# Binding a strand and its neighbouring helices in an LpdD-like protein

This site on a bacterial LpdD-like chaperone-like domain-containing protein posed a mixed chemical problem. An exposed strand offered backbone hydrogen bonds, while adjacent helices presented nonpolar side chains among charged and polar ones. A 65-residue minibinder met the strand with a loop and the helices with its second helix.

Target: MGRVLRFETKTGVCDLEAAAVWVGSDLLVWIQGGEAPHIGAVAMAQPRPSLADPNKVSATTSVFAYVGHKEDMLAQKAAQTLASALNTRVVVTAGAHWDNLDSAGIKKVMANFNDLLGVVLQGLLRE

Starting binder: DENKLSPEEKRELLRLYRKYFKNGSEEALARGGGPVEFAADAGENLAEQERLMYLYMKYMNERSR

The predicted pose of the binder on its target:
Amino acid sequence: MGRVLRFETKTGVCDLEAAAVWVGSDLLVWIQGGEAPHIGAVAMAQPRPSLADPNKVSATTSVFAYVGHKEDMLAQKAAQTLASALNTRVVVTAGAHWDNLDSAGIKKVMANFNDLLGVVLQGLLRE
Amino acid sequence: DENKLSPEEKRELLRLYRKYFKNGSEEALARGGGPVEFAADAGENLAEQERLMYLYMKYMNERSR
Repeated sequence: MGRVLRFETKTGVCDLEAAAVWVGSDLLVWIQGGEAPHIGAVAMAQPRPSLADPNKVSATTSVFAYVGHKEDMLAQKAAQTLASALNTRVVVTAGAHWDNLDSAGIKKVMANFNDLLGVVLQGLLRE
Repeated sequence: DENKLSPEEKRELLRLYRKYFKNGSEEALARGGGPVEFAADAGENLAEQERLMYLYMKYMNERSR
């Protein structure tokens, strides 16, 4: 098994963390945050030529969520982004929950999520 | 309550969900689980995708209260 690479945001509020491992040329990622560890959703993506511009890489992404969990959008976005940017097959799990999250908190989670994906991409590209 | 979806926001959520997920429907959104596929031909409008994510998370938080 390859080395696990770890990433996190450190804003102090609604922070997220990720871990990634290469399985050969395939990527396995798990994203977590909040008050208790769990998995709420999984997404898988494979790269393909973009339908709008065949010179760009896009991805085909499938998502499964457990009932009542909202992490499917996080897992989908991460899988889509990573598969497209790295031109590789990827599986992402996501489990992120905070009690009593209001609209401002949702926006904070989304901002931290976007920052996390940037850190993950930069770290993986340096490998 | 600004933490709840307005009627306009609910219509926008459904429109974007149908656009970005194959076989997206009001019934699929209400179910909240199971397999879905991201629509390959929806395009790469990042602002719409961020808006969808926000509305979806807000919708799911409303249901879990």

All structures and changes in binding described here were computed, not measured. Each variant carried substitutions in the binder and was compared with the template, the best design up to that point.

## Glycine 34 to tyrosine, valine 36 to serine

In the loop, Gly34 and Val36 made backbone hydrogen bonds to target Ala65 and Val63, respectively. With both substitutions in place, predicted binding rose, and this variant became the template. Ser36 kept its bond, Tyr34 only grazed the strand, and binder Gly33 took over the Ala65 bond, suggesting a better-seated loop.

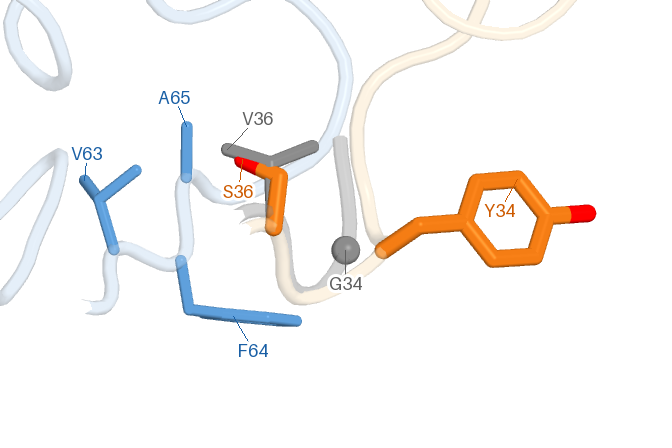
Glycine 34 to tyrosine and valine 36 to serine (old side chains gray, new orange), with target Val63, Phe64 and Ala65 (blue). Only one of the repeated predictions is pictured each time, with dashes for its possible hydrogen bonds; the text follows the consensus of the predictions, so the two can differ.

## Leucine 46 to valine, glutamate 50 to aspartate, tyrosine 56 to tryptophan

On the second helix, Leu46 and Glu50 scarcely reached the target, whereas Tyr56 lay against its Lys70, Asp72 and Met73. Under these substitutions, modelled affinity went down, and the template was kept. Asp50 formed a salt bridge with target Lys77. Trp56 preserved a hydrogen bond to Asp72 but lost the Lys70 packing, perhaps fitting less well.

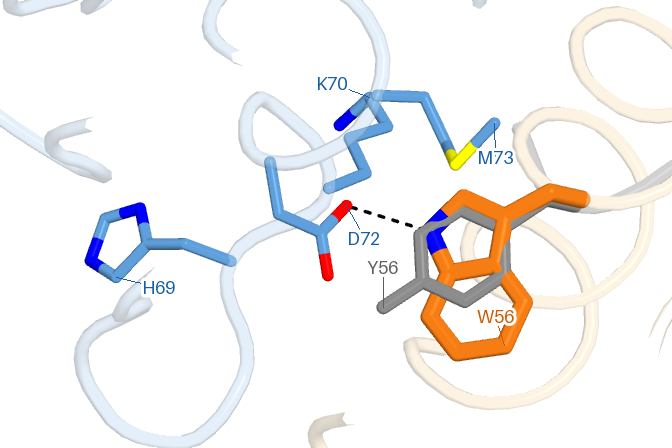
Tyrosine 56 to tryptophan, with target Lys70, Asp72 and Met73.

## Serine 36 to aspartate, phenylalanine 38 to arginine

Ser36 and Phe38 paired with the backbone of target Val63 and Thr61, and the ring rested on target Gln76 and Gln80. Predicted binding improved with this pair, which was carried forward. The binder shifted and lost both pairings, leaving Arg38 brushing target Leu51. A new salt bridge from binder Glu37 to target Arg48 may have compensated.

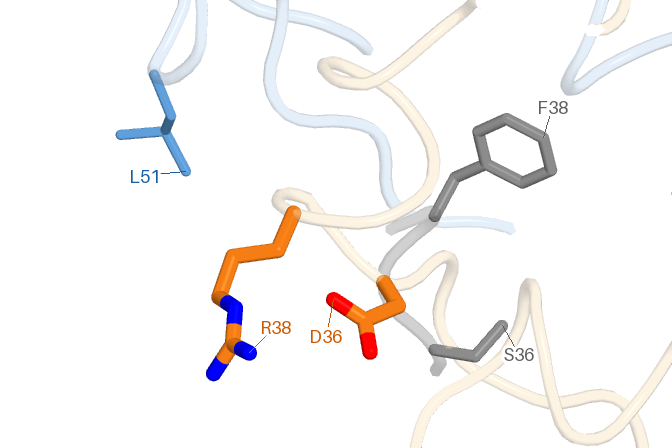
Serine 36 to aspartate and phenylalanine 38 to arginine, with target Leu51 and the old binder overlaid on the new pose.

## Aspartate 36 to lysine, glutamate 37 to glutamine, alanine 40 to proline

Asp36 and Ala40 lacked steady contacts, while Glu37 engaged target Arg48 and Thr60. With these loop substitutions, the binder's computed affinity rose sharply, giving a new template.

The binder shifted again, restoring backbone bonds to target Thr61, Val63 and Ala65. Lys36 formed a salt bridge with target Asp72, Gln37 hydrogen-bonded to target Ser62, and the Pro40 backbone bonded to target Arg48. Complementary charge and a stiffer loop plausibly helped, though no substitution was tested alone.

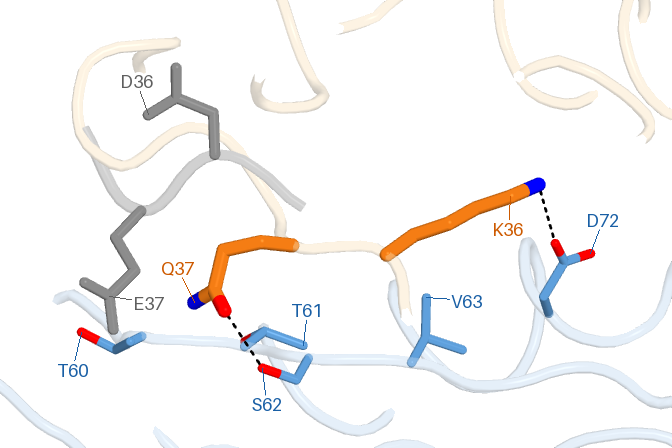
Aspartate 36 to lysine and glutamate 37 to glutamine, with target Ser62, Val63 and Asp72 and the old binder overlaid on the new pose.

## Glycine 32 to proline, arginine 38 to serine

Gly32 skimmed target Ala65 to Val67, while Arg38 lay against target Thr61 and Gln80 and hydrogen-bonded to Gln76. With proline and serine in place, predicted binding fell steeply, and neither was kept. Pro32 met target Val67 and Ser38 held Thr61, but serine was probably too short to reach the glutamines.

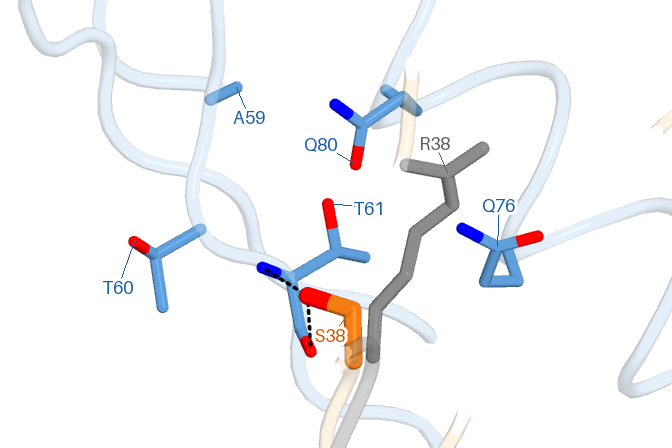
Arginine 38 to serine, with target Thr61, Gln76 and Gln80.

## Proline 35 to threonine, asparagine 61 to aspartate

Pro35 grazed the strand, and helical Asn61 hydrogen-bonded to target Lys70 and Leu101. Under these substitutions, expected affinity held about steady, and the template stayed. Thr35 remained peripheral. Asp61 traded those hydrogen bonds for a salt bridge with Lys70, apparently an even exchange.

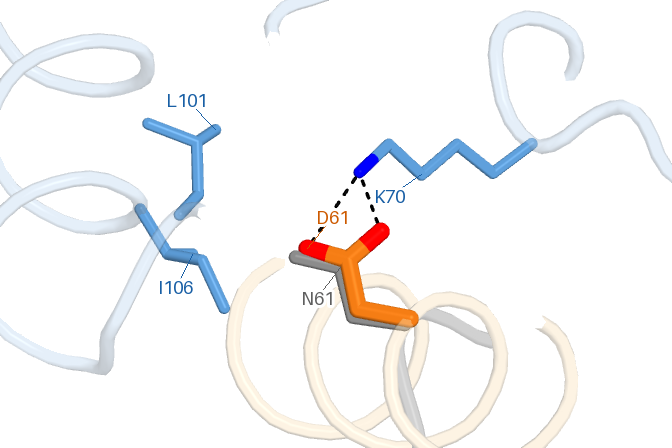
Asparagine 61 to aspartate, with target Lys70, Leu101 and Ile106.

## Arginine 38 to phenylalanine, glutamine 49 to tryptophan, arginine 65 to leucine

Arg38, helical Gln49 and terminal Arg65 hydrogen-bonded to target Gln76, Lys77 and Leu101, respectively. Modelled binding suffered greatly with this trio, which was dropped. Phe38 rested on Gln76, Trp49 met target Met73 and Lys77, and Leu65 found no steady partner. Nonpolar contact seemingly could not replace the polar interactions.

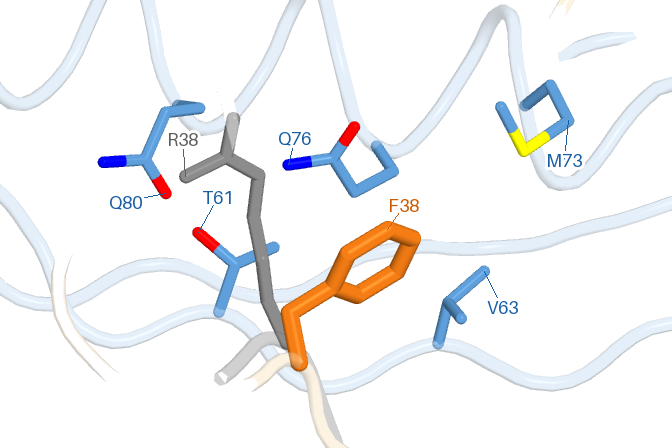
Arginine 38 to phenylalanine, with target Thr61, Gln76 and Gln80.

## Asparagine 3 to aspartate, proline 35 to threonine

Near the amino terminus, Asn3 touched target Asp102 and hydrogen-bonded to Ser103; Pro35 had little contact. With these substitutions, predicted affinity stayed about where it was, and neither was adopted. Asp3 preserved the bonds, perhaps explaining why the nearby negative charge of Asp102 was tolerated.

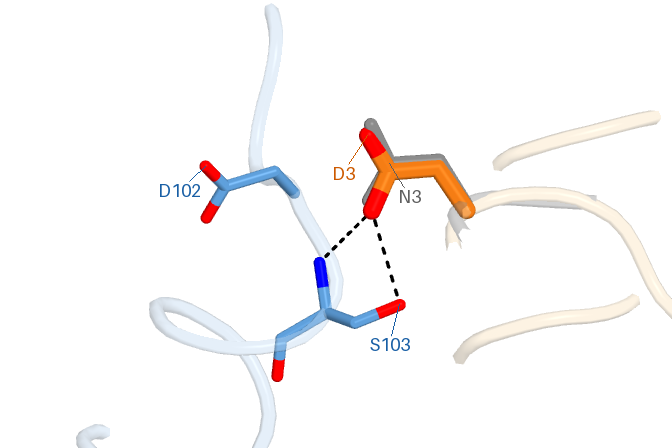
Asparagine 3 to aspartate, with target Asp102 and Ser103.

## Arginine 38 to tyrosine, tyrosine 54 to valine

Arg38 bonded to target Gln76, while helical Tyr54 covered target Ser103, Ile106, Lys107 and Met110. With both replacements in place, computed binding fell far below that of the retained template. Tyr38 reached the target glutamines without hydrogen-bonding to them, and Val54 merely brushed Met110. Either loss could have been responsible.

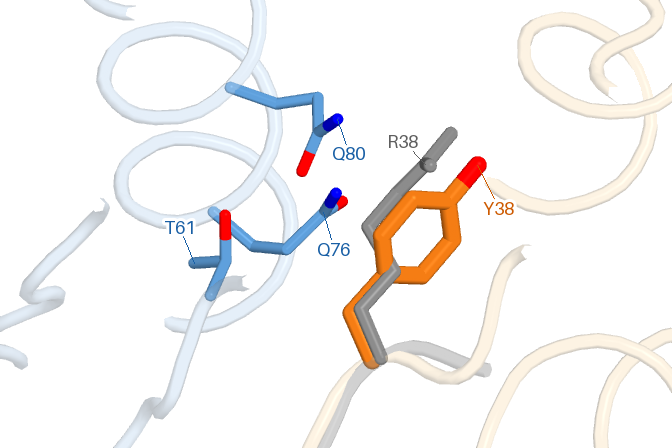
Arginine 38 to tyrosine, with target Thr61, Gln76 and Gln80.

## Phenylalanine 21 to serine, arginine 65 to leucine

Loop residue Phe21 rested on target Met73 and Gln76, and Arg65 bonded to the backbone of target Leu101. Under these substitutions, predicted affinity went down, and the template stood. Neither new residue made steady contact, and uncovering nonpolar Met73 was one plausible cost.

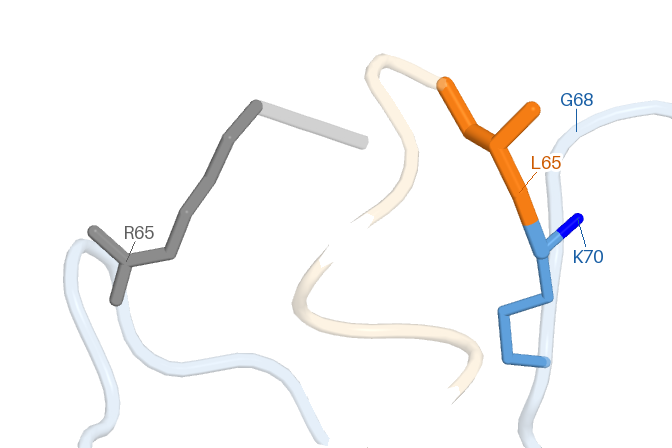
Arginine 65 to leucine, with target Gly68 and Lys70 and the old binder overlaid on the new pose.

## Aspartate 41 to leucine, tyrosine 54 to threonine, tyrosine 56 to histidine

Loop residue Asp41 skimmed target Leu51, while the tyrosines covered patches around target Ile106 and Met73. Expected binding suffered severely, and the variant was set aside. It could not be placed reliably on the target, so lost aromatic packing remained only a conjecture.

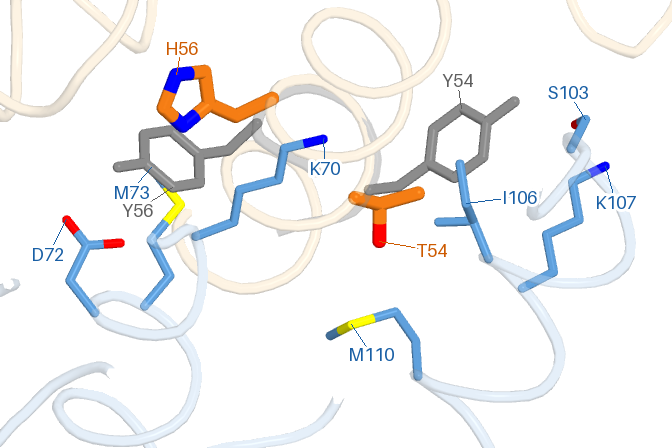
Tyrosine 54 to threonine and tyrosine 56 to histidine, with target Asp72, Met73, Ile106 and Met110.

## Glutamine 37 to glutamate, arginine 38 to serine, arginine 65 to glutamine

The original residues hydrogen-bonded to target Ser62, Gln76 and Leu101, respectively. With these substitutions, the binder's modelled affinity fell sharply, leaving the template unchanged. Those bonds disappeared although Ser38 still paired with target Thr61, suggesting that backbone pairing was not enough.

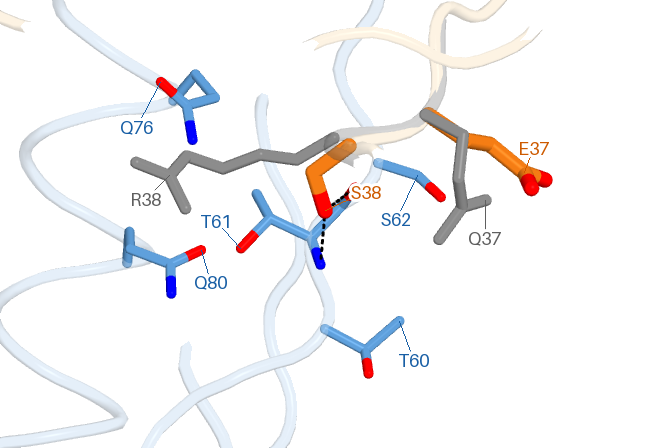
Glutamine 37 to glutamate and arginine 38 to serine, with target Thr61, Ser62, Gln76 and Gln80.

## Glutamine 37 to glutamate, lysine 58 to leucine, arginine 65 to glutamine

Gln37 and Arg65 bonded to target Ser62 and Leu101, and helical Lys58 touched target Ile106. With the three in place as glutamate, glutamine and leucine, predicted binding stayed roughly level, and the template remained. Both bonds vanished, while Leu58 met target Ser103 and Ile106. Unless leucine compensated, the preceding variant's decline probably came from losing Arg38.

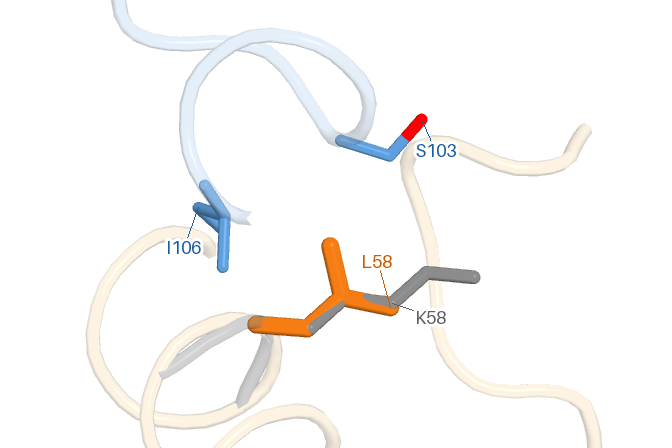
Lysine 58 to leucine, with target Ser103 and Ile106.

## Phenylalanine 21 to glutamine, arginine 38 to histidine, leucine 52 to phenylalanine

Phe21 and helical Leu52 touched target Met73, and Arg38 reached target Gln76 and Gln80. Under these substitutions, computed affinity went down steeply, and none was retained. Phe52 kept Met73, but Gln21 left it and bonded to Gln76. His38 reached neither target glutamine, which probably contributed.

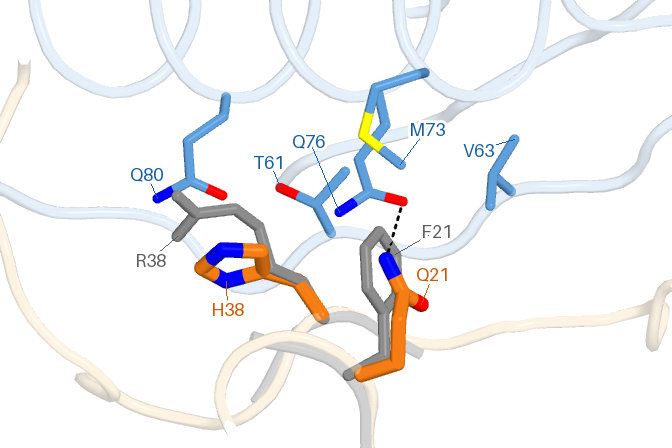
Phenylalanine 21 to glutamine and arginine 38 to histidine, with target Met73, Gln76 and Gln80.

## Arginine 38 to histidine, leucine 52 to proline, methionine 60 to arginine

Arg38 spanned target Thr61 and Gln76, while Leu52 and Met60 touched target Met73 and Lys70. Predicted binding suffered heavily with this combination, which was discarded. No dependable complex emerged to explain why. Besides the loss of Arg38, proline may have disrupted the helix, and Arg60 may have repelled Lys70.

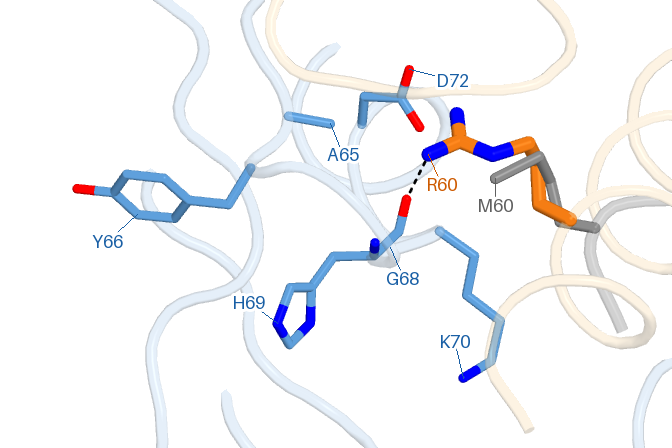
Methionine 60 to arginine, with target Gly68, Lys70 and Asp72.

## Lysine 36 to histidine, methionine 57 to isoleucine

Lys36 formed a salt bridge with target Asp72, and helical Met57 lay against target Ile106 and Val109. With this pair, modelled affinity fell, and the template was kept. His36 held target Val63 but lost the bridge, while Ile57 exchanged Val109 for target Lys70. Either change could have mattered.

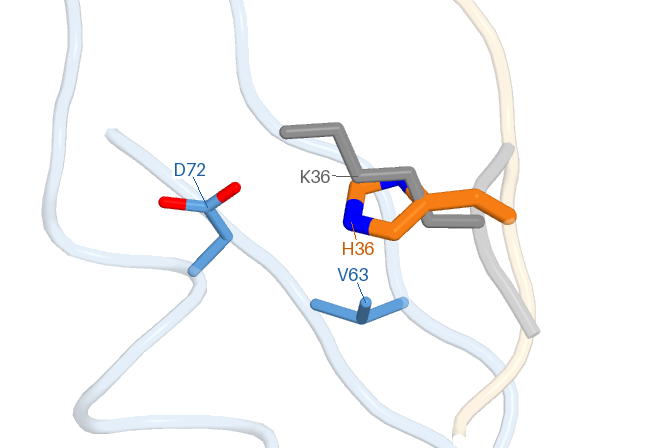
Lysine 36 to histidine, with target Val63 and Asp72.

## The resulting binder

The best design was the fourth variant, predicted to bind far better than the start. It carried glycine 34 to tyrosine, valine 36 to lysine, glutamate 37 to glutamine, phenylalanine 38 to arginine and alanine 40 to proline.

Final binder: DENKLSPEEKRELLRLYRKYFKNGSEEALARGGYPKQRAPDAGENLAEQERLMYLYMKYMNERSR

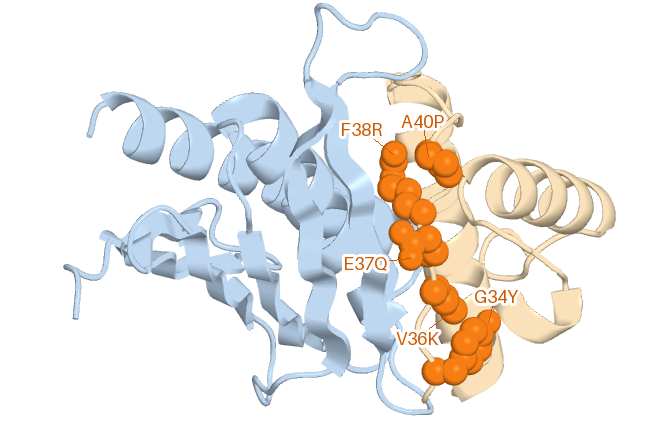
The final complex, with the target pale blue, the binder pale orange and side chains differing from the start as orange spheres.

## What the target asked of a binder

The predictions favored a loop whose backbone at positions 33, 36 and 38 paired with the target strand, and whose long, basic side chains reached the neighbouring helix: Lys36 to target Asp72, and Arg38 to target Gln76 and Gln80. Every variant that replaced Arg38 fared far worse, although each carried other substitutions.

They also favored retaining large aromatic and nonpolar side chains, with binder Phe21, Leu52, Met53 and Tyr56 around target Met73, and binder Tyr54 and Met57 on target Ile106. Binder positions 3, 35, 37, 58, 61 and 65 tolerated some change without gain. The models argued against short or aromatic residues at 38, smaller ones at 21 and 54, replacing Tyr56 and, less certainly, proline within the second helix.